# A minibinder on the helices and loops of UDP-N-acetylglucosamine 2-epimerase

The surface covered by this 72-residue minibinder was a patchwork of helices and loops on UDP-N-acetylglucosamine 2-epimerase from Chlorobiaceae, with hydrophobic and charged side chains lying close together. Every structure and outcome described here was computed, so each verdict reflects a modelled interface rather than an experiment.

Target sequence: MKKLLLAAGGQPGALLLAPLYKALKKKGAYQPIVMLATPVCAEPISRDLAASFGIGEASHTITLPKGTPVEQLAVAMTAMEKIMLSEKPDLVLVCGCDNAAFGAAVTAAKLGLPVAAVDAGLRSYERSDADEVNRVVIDAMSDLHFVSEHSGEYNLINEGVADEKVFFAGNLLIDSLVGLMEEANNSDAAAVPEVKPKKYALVLLNPAGRFSEKEPLEMIHRLLKEISGKITVVMPLVAGLDALLQQHGMGDAFSETENVKMIQPPAHAALLKLLRDSLLLLTDIEEMQSEATVMNVPCLTIMESSARPATIEIGTNALVSLDEEEIRSRIHDILHPGTHQHITSRSKIPEKWDGAAAGRIIAVLDRVL

Starting binder sequence: GELKEVTVDGKNYRYIVEQLPSDDPNRVKYQVYQYDEDGNSSSYEVSMAKEDEKYLDKYLVIVINILVRDLQ

Modelled complex:
């Protein structure tokens, strides 16, 4: 039985890993081993990482110390090398594009182990983006590339990856979405707080990104206060956000604003239900855009570029600048779709975003391993 | 076709599919007829790559989940 080491760092990578792990366990033809490497200061959008993803306990967990990205990578790669030498996997599958995925890909390559990139070929073409650096390196180290959208195929082939190494499998985030929503529908685990469907906006802010400084925080606070007069705002305290607000003397700014509901990060299934039932998502975090597309939820992403153009070109995602008037105008258009009511504008679902990406990946592995 | 069920948020929905002609030999097309517990019905087309036809029911669970929430 061939041994497959599945590697992820943060929550986005774990969401790719989980449905693949479950499908591998169900089939029983391979021995899947889970290795998670998370920074001490990781800032997930939902709580209970392993429980939320339904993978149980990871076989190996690496806690990355505080430090520079290089210091964290050195610790991670040393630990990953020990794990890879001990487990002797036949293939290392790296999930996502964070530093843990990067470290796993490079470590496996240095040890002469075959590497598969899961969710490969995504490009924002922003060279200053650390995730972009990681994506390029991971893809260069990989022997198999599982892509979630046609742009990934195009990017990899244009960069010289052999066509026979590139496999359009679909989007594992949607496999996770389907699995978690089915589980939630069969339990009472989901509601936080009790809000009415399509009567609120969901807001996810990155405390380490565009809103780490006081001026952007004050701008978004003014905007959300204004909008909260028209619609409820639900705002999970993404890990680190509470501390950031305290640091800037804004500890009570959002919580004291009428109709802004600050909540603790929910379990991931509950977060997905909050997204599903929201009127819109406003965020500067590059997460949930695939799910929003499939759920037909408008998503305003405060970013200059996206590595997932299918969410924009086919789906419900739109990029907006960090500009109070532009954001206000775009929210207004969503809340007031005009005299013709935009009831027929369903998002199209990108090809192969159907909950079957894990099955397609395993079918490729059956053929090549 | 065969009557199938899906549960969304504690409510049951039923659907039947009928295959339609496709102009693209590499794709299949279906008419979907969907019913809720209150007797309301809707119908719509879906298409997919022929190689993915075995995943039709997984795909329809996603589609029905969306349509129930947004586009009745």
């Amino acid at each position: 039985m061939k041994k497959l080491l599945l590697a992820a760092g943060g929550q986005p990578g774990a969401l790719l890993l989980a449905p693949l792990y479950k499908a591998l366990k169900k089939k029983g033809a391979y021995q899947p081993i889970v290795m998670l490497a998370t920074p001490v200061c990781a800032e997930p959008i939902s709580r209970d990482l392993a429980a939320s993803f339904g993978i149980g306990e990871a076989s190996h967990t690496i806690t990355l110390p505080k430090g520079t990205p290089v210091e964290q990578l050195a610790v991670a790669m040393t630990a990953m090398e020990k794990i890879m030498l001990s487990e002797k996997p036949d293939l290392v599958l790296v999930c996502g594009c964070d530093n843990a995925a990067f470290g796993a890909a490079v470590t496996a390559a240095k040890l002469g182990l075959p590497v598969a990139a899961v969710d490969a070929g995504l490009r924002s073409y922003e060279r200053s983006d650390a995730d972009e650096v990681n994506r390029v390196v991971i893809d260069a180290m990989s022997d198999l590339h599982f892509v979630s959208e046609h742009s990934g195929e195009y990017n990899l082939i244009n960069e010289g990856v052999a066509d026979e190494k590139v496999f359009f499998a679909g989007n594992l985030l949607i496999d996770s979405l389907v699995g978690l929503m089915e589980e939630a529908n069969n339990s009472d685990a989901a509601a936080v707080p009790e809000v009415k469907p399509k009567k609120y906006a969901l807001v996810l802010l990155n405390p380490a990104g565009r809103f780490s400084e006081k001026e952007p925080l004050e701008m978004i606070h003014r905007l959300l206060k204004e909008i909260s007069g028209k619609i409820t705002v639900v705002m999970p305290l993404v890990a680190g956000l509470d501390a950031l607000l305290q640091q800037h003397g804004m500890g009570d700014a959002f919580s004291e604003t009428e109709n802004v509901k600050m909540i603790q990060p929910p379990a991931h299934a509950a977060l997905l239900k909050l997204l599903r039932d929201s009127l819109l998502l406003l965020t500067d975090i590059e997460e949930m855009q695939s799910e929003a597309t499939v759920m037909n939820v408008p998503c305003l992403t405060i970013m200059e570029s996206s590595a997932r153009p299918a969410t924009i070109e086919i789906g419900t995602n739109a990029l907006v600048s960090l500009d109070e008037e532009e954001i206000r105008s775009r929210i207004h258009d969503i809340l007031h779709p005009g005299t013709h009511q935009h009831i027929t504008s369903r998002s199209k679902i990108p090809e192969k975003w159907d909950g079957a990406a894990a099955g397609r990946i395993i079918a490729v592995l059956d053929r090549v391993l | 076709g065969e009557l199938k069920e899906v549960t969304v948020d504690g409510k049951n929905y039923r659907y039947i599919v009928e295959q339609l002609p496709s102009d693209d030999p590499n794709r299949v097309k279906y008419q979907v007829y969907q019913y809720d517990e209150d007797g309301n019905s809707s119908s719509y087309e879906v298409s997919m790559a022929k190689e993915d036809e075995k995943y039709l029911d997984k795909y329809l669970v996603i589609v029905i989940n969306i349509l129930v929430r947004d586009l009745q």

In the starting model, the binder's helix laid Lys58, Tyr59, Ile62, Ile66 and Arg69 against the target, with Tyr55 in the preceding loop. Around them, binder Asp9, Arg27, Glu51 and Asp52 formed salt bridges. Each variant was made from the baseline, the best design up to that point, and compared with it.

## The binder helix and its surroundings

Y59P was predicted to impair binding. Tyr59, early in the binder's helix, had packed against target Ile349 and Asp354, and with proline the model could not place the binder reliably. Proline lacks both the broad aromatic face and the backbone NH that helices use for hydrogen bonding, so lost packing and a disturbed helix were both plausible causes.

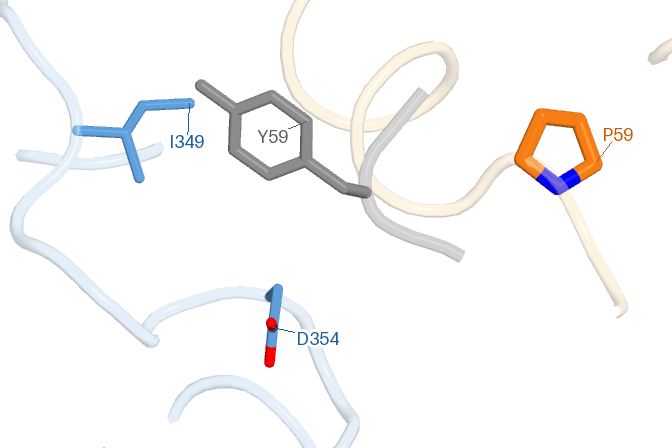
Y59P laid onto the baseline pose near target Ile349 and Asp354, with the old side chain in gray, the new one in orange and target residues in blue. These views use one predicted model apiece and draw its polar contacts as dashes; a bond that most other predictions lack is treated as absent in the text.

Y55Q + Y59M + V61I + D70K gave a predicted loss. Binder Tyr55 had rested on target Ala356 and Arg360, Val61 had no consistent partner, and Asp70 only grazed target Lys198 and Asn296. The variant's placement was uncertain. Removing both aromatic rings, Tyr55 and Tyr59, or bringing a lysine near target Lys198 may have mattered, but the effects could not be separated.

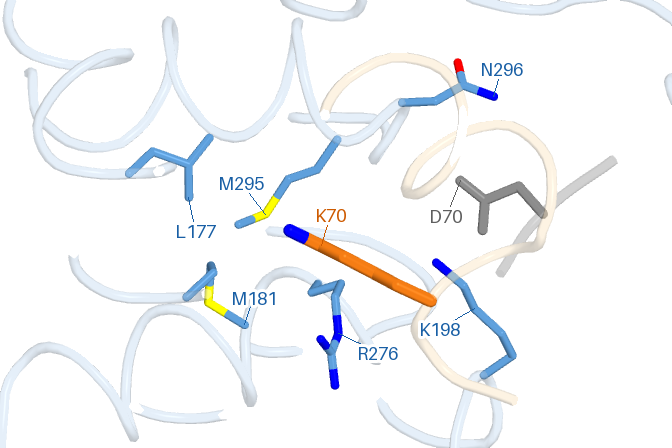
D70K laid onto the baseline pose, with target residues including Lys198, Arg276 and Asn296.

I62V left the modelled interface essentially unchanged. Binder Ile62 had packed on target Val178 and Asp354. Valine, one carbon smaller, merely brushed these and target Ile174, Val294 and Ile349, while the salt bridge from binder Arg69 to target Asp277 disappeared. The thinner contacts did not explain the even result, though valine did preserve the branched, hydrophobic character. Ile62 stayed in the baseline.

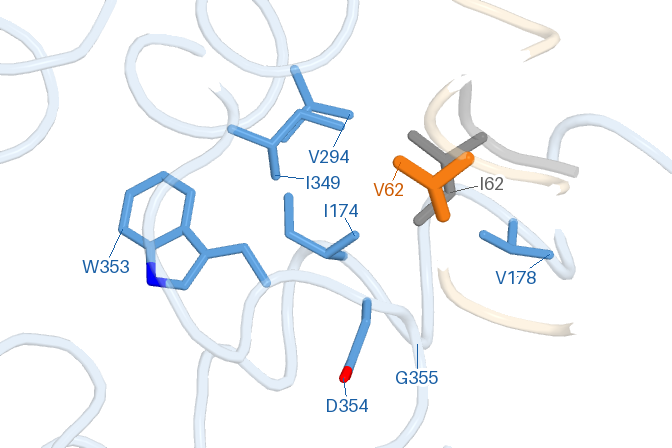
I62V among target residues including Ile174, Val178, Val294 and Asp354.

R69K was expected to hurt. Late in the helix, binder Arg69 had formed a salt bridge with target Asp277 and packed against target Arg276 despite their like charges. The lysine variant had no dependable pose. Since the charge was retained, the result suggested that arginine's reach or its flat guanidinium group was useful here.

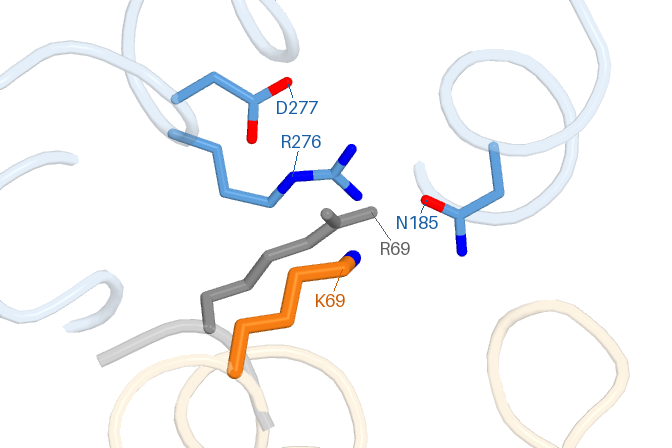
R69K beside target Asn185, Arg276 and Asp277.

With D9E + R27K + Y44A + I62F, the modelled interface deteriorated. Binder Asp9, in a loop, had paired with target Lys273 and Arg276, and Arg27, on a strand, with target Glu351. Tyr44, on the next strand, had made no lasting target contact. No reliable arrangement emerged for this variant. Phenylalanine might have crowded the space around position 62, or the reshaped charged side chains might have missed their partners. The starting design remained the baseline.

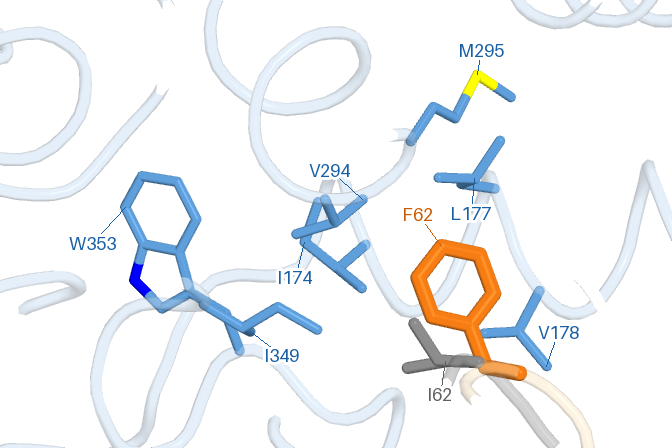
I62F among target residues including Ile174, Val178, Val294 and Trp353.

## The binder's C-terminal end

R69W + Q72L produced a large predicted gain. Binder Trp69 gave up the salt bridge to target Asp277 but kept packing on Arg276 and added Met181 and Met295, while binder Ile66 lost its own contact with Met295. At the binder's terminus, Gln72 had lacked a steady partner, whereas leucine settled against target Pro197.

Burying more nonpolar surface and removing the like-charge pairing with target Arg276 could both have contributed, although neither substitution was tested alone. The two were carried into the new baseline.

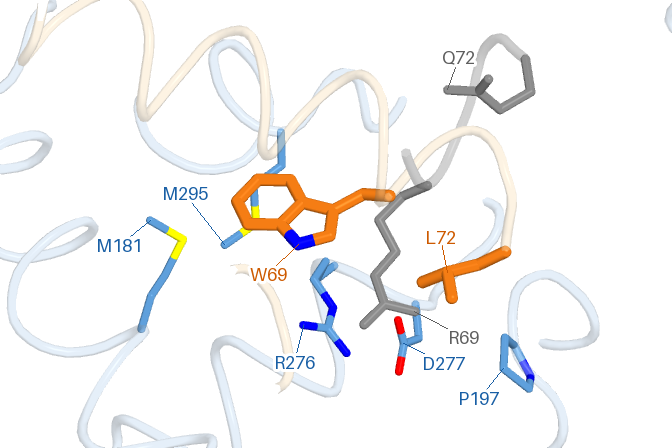
R69W + Q72L with target Met181, Pro197, Arg276, Asp277 and Met295.

## Around the target's Asn296 loop

I66R was predicted to improve binding greatly. Binder Ile66 had packed on target Val294 and Ile349. Arginine kept those contacts, extended the packing to Asn296 and Lys348, and hydrogen-bonded to Asn296, Ser347 and the backbone of Thr293 and Val294. Binder Asp70 also came to rest on target Asn296.

Target Thr293 and Val294 lay near the end of a helix, where backbone carbonyls are often free to accept hydrogen bonds. Arginine probably suited the site because its aliphatic stem could replace isoleucine's packing while its tip donated to these acceptors. Arg66 joined the baseline.

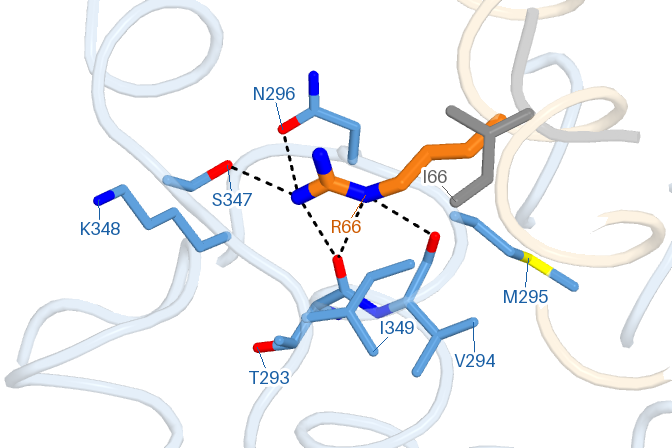
I66R with target residues including Thr293, Val294, Asn296, Ser347 and Ile349.

R66E + D70Y made the design far less likely to bind, by the model. Binder Glu66 still packed on target Asn296 and Ile349, but arginine's hydrogen bonds were gone, as might be expected when a carboxylate faces carbonyl oxygens. Binder Asp70 had hydrogen-bonded to and packed on target Asn296, whereas tyrosine only skimmed Asn296 and Arg346. Either change could have been costly.

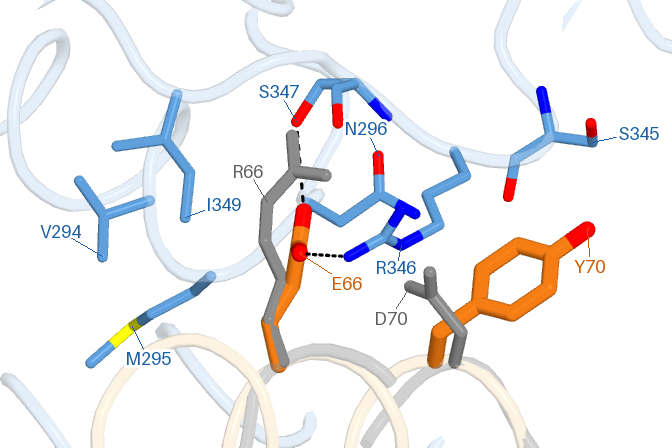
R66E + D70Y near target residues including Asn296, Arg346, Ser347 and Ile349.

A predicted loss followed R66Y + L72I. Binder Tyr66 packed on target Arg276, Val294 and Met295 without reproducing arginine's hydrogen bonds. Binder Trp69 lost its packing on Arg276 and Met295, suggesting that the rings competed for one surface. Binder Leu67 took the place of Asp70 against target Asn296. At the terminus, Leu72 had been only lightly touching target Pro197, Lys198 and Asp277, and isoleucine held no consistent contact.

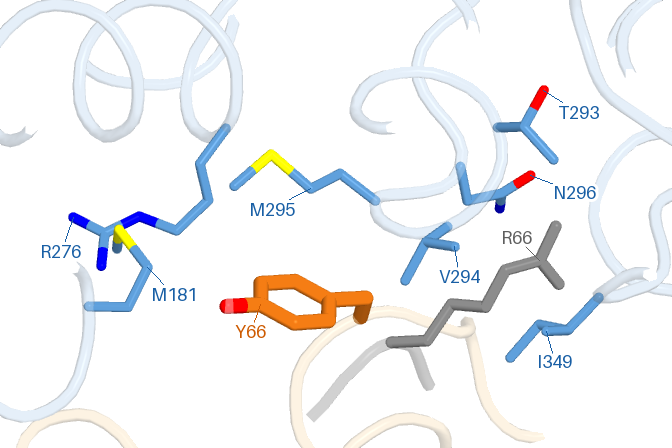
R66Y with target residues including Arg276, Val294, Met295 and Asn296.

D52G + R66M was expected to hurt badly. Binder Asp52, in the loop before the helix, had formed salt bridges with target Lys352 and Arg360, despite lying near the like-charged Glu351. Glycine could not form such bridges, and methionine offered length without arginine's hydrogen-bond donors. With the pose now uncertain, the loss of both polar anchors was only a possible explanation.

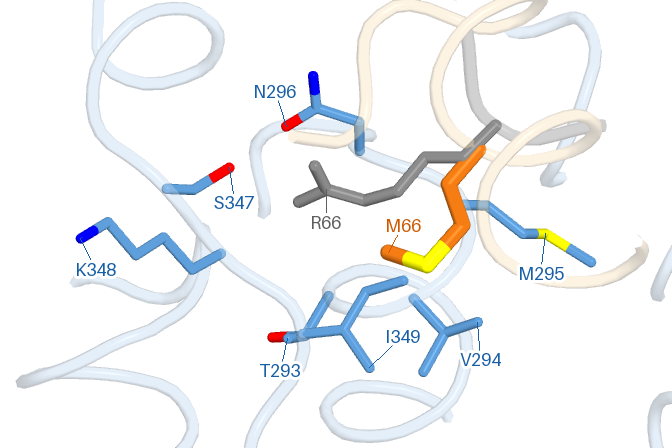
R66M laid onto the baseline pose, with target residues including Thr293, Val294, Asn296 and Ser347.

R66S alone was predicted to impair binding. Binder Ser66 kept a hydrogen bond to the backbone of target Val294 but lost arginine's packing and its other polar partners. Elsewhere, binder Tyr59 gained a hydrogen bond to the backbone of target Ile349, and binder Lys58 came away from target Gly355 and Ala356. Serine was apparently too short to span the site, and the baseline kept Arg66.

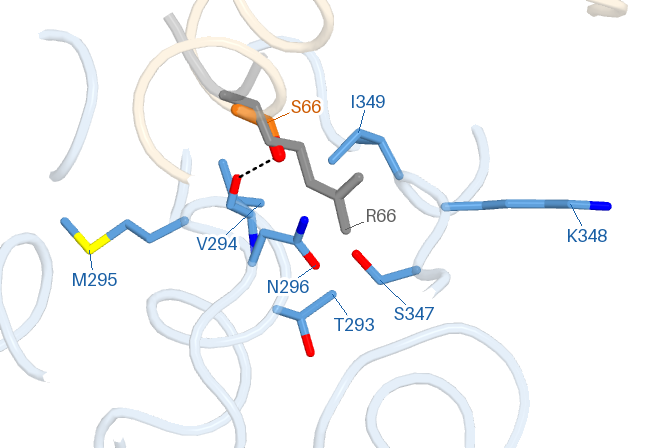
R66S with target residues including Thr293, Val294, Asn296 and Ile349.

## The charged rim and the length of the helix

The modelled interface deteriorated sharply with D9E + D52N. In the baseline, binder Asp9 had paired with target Arg276, and Asp52 with target Lys352 and Arg360. Glutamate lengthened the former, asparagine neutralized the latter, and the model no longer settled on a trustworthy pose. Together with the D52G variant, this hinted at a need for negative charge at position 52, though that position was never changed alone.

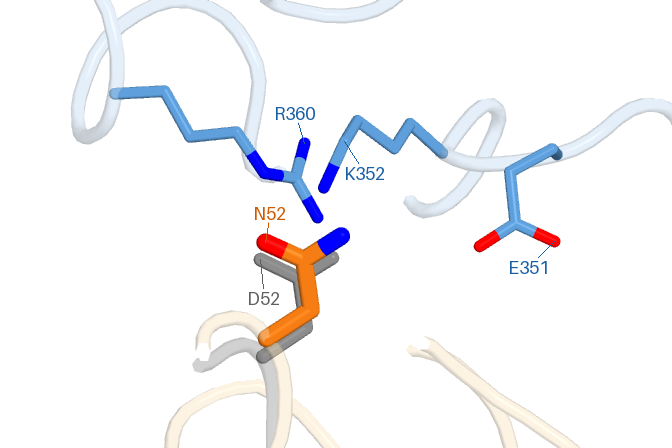
D52N laid onto the baseline pose beside target Glu351, Lys352 and Arg360.

Y55N + V61F + N65Q + W69R yielded a predicted gain. Binder Asn55 kept tyrosine's contact with target Ala356 but not with Arg360. Helix positions 61 and 65, previously without steady partners, both engaged. Phe61 packed on target Val178, Met181 and Glu182, while Gln65 packed on target Met181 and Met295 and hydrogen-bonded to Arg276.

Binder Trp69 had packed on target Arg276 and Met295. The restored arginine sat differently from the original one, packing on target Lys198, Asn296 and Val297 and hydrogen-bonding to the backbone of Arg276, Ser278 and Asn296. Its own backbone bonded to the like-charged Lys198. Meanwhile, binder Asp9 regained target Lys273 but approached Asp277, binder Lys58 left Gly355 and Ala356, and binder Arg66 stopped packing on Val294.

Phe61 and Gln65 may have covered the methionine surface well enough to free position 69 for polar contacts, but no single substitution could be credited. All four were kept.

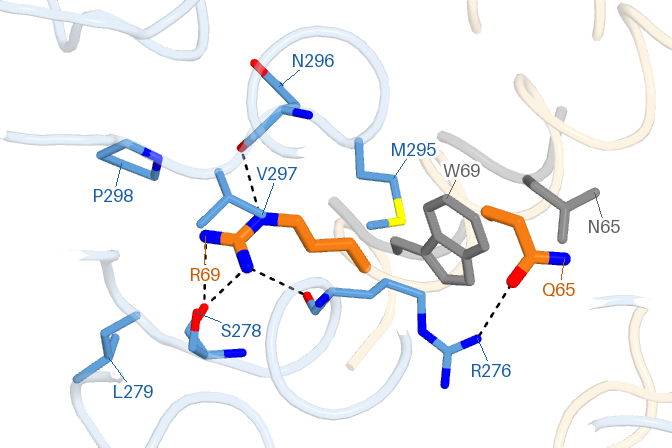
W69R + N65Q with target residues including Arg276, Ser278, Met295, Asn296 and Val297.

## The interface as a whole

That variant was the best overall, with a confidently modelled interface and a large predicted gain over the start. It carried Y55N + V61F + N65Q + I66R + Q72L, with position 69 back at arginine.

Final binder sequence: GELKEVTVDGKNYRYIVEQLPSDDPNRVKYQVYQYDEDGNSSSYEVSMAKEDEKNLDKYLFIVIQRLVRDLL

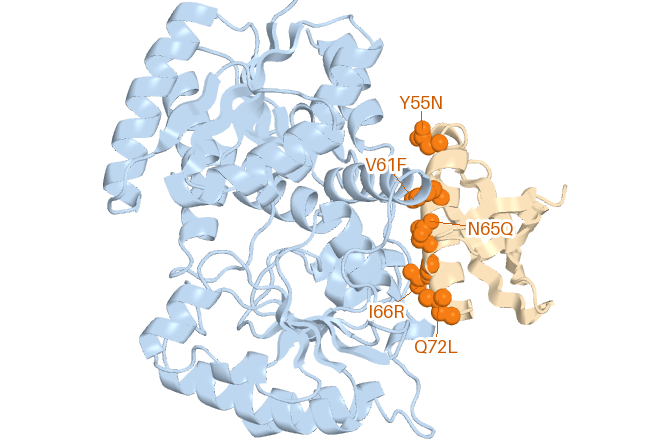
The final complex, with the target in pale blue, the binder in pale orange and side chains that differ from the start as orange spheres.

The predictions favored a binder helix that combined hydrophobic packing with long hydrogen-bond donors reaching the target's backbone. The clearest preference was for arginine at binder position 66, facing target Thr293, Val294, Asn296 and Ser347. The nonpolar contacts came from Tyr59 on target Ile349, a branched aliphatic residue at 62 near target Val178, and, with support only from combined substitutions, Phe61 and Gln65 over target Met181 and Leu72 on target Pro197. Position 69 accommodated tryptophan or arginine, depending on its neighbors.

At the rim, the favored designs kept binder Asp9 opposite target Lys273 and Arg276, Arg27 opposite Glu351, and Asp52 opposite Lys352 and Arg360. The predictions argued against proline at 59, serine at 66 and, in the starting context, lysine at 69. More tentatively, they discouraged acidic, aromatic or purely hydrophobic replacements for Arg66 and removing the charge from Asp52.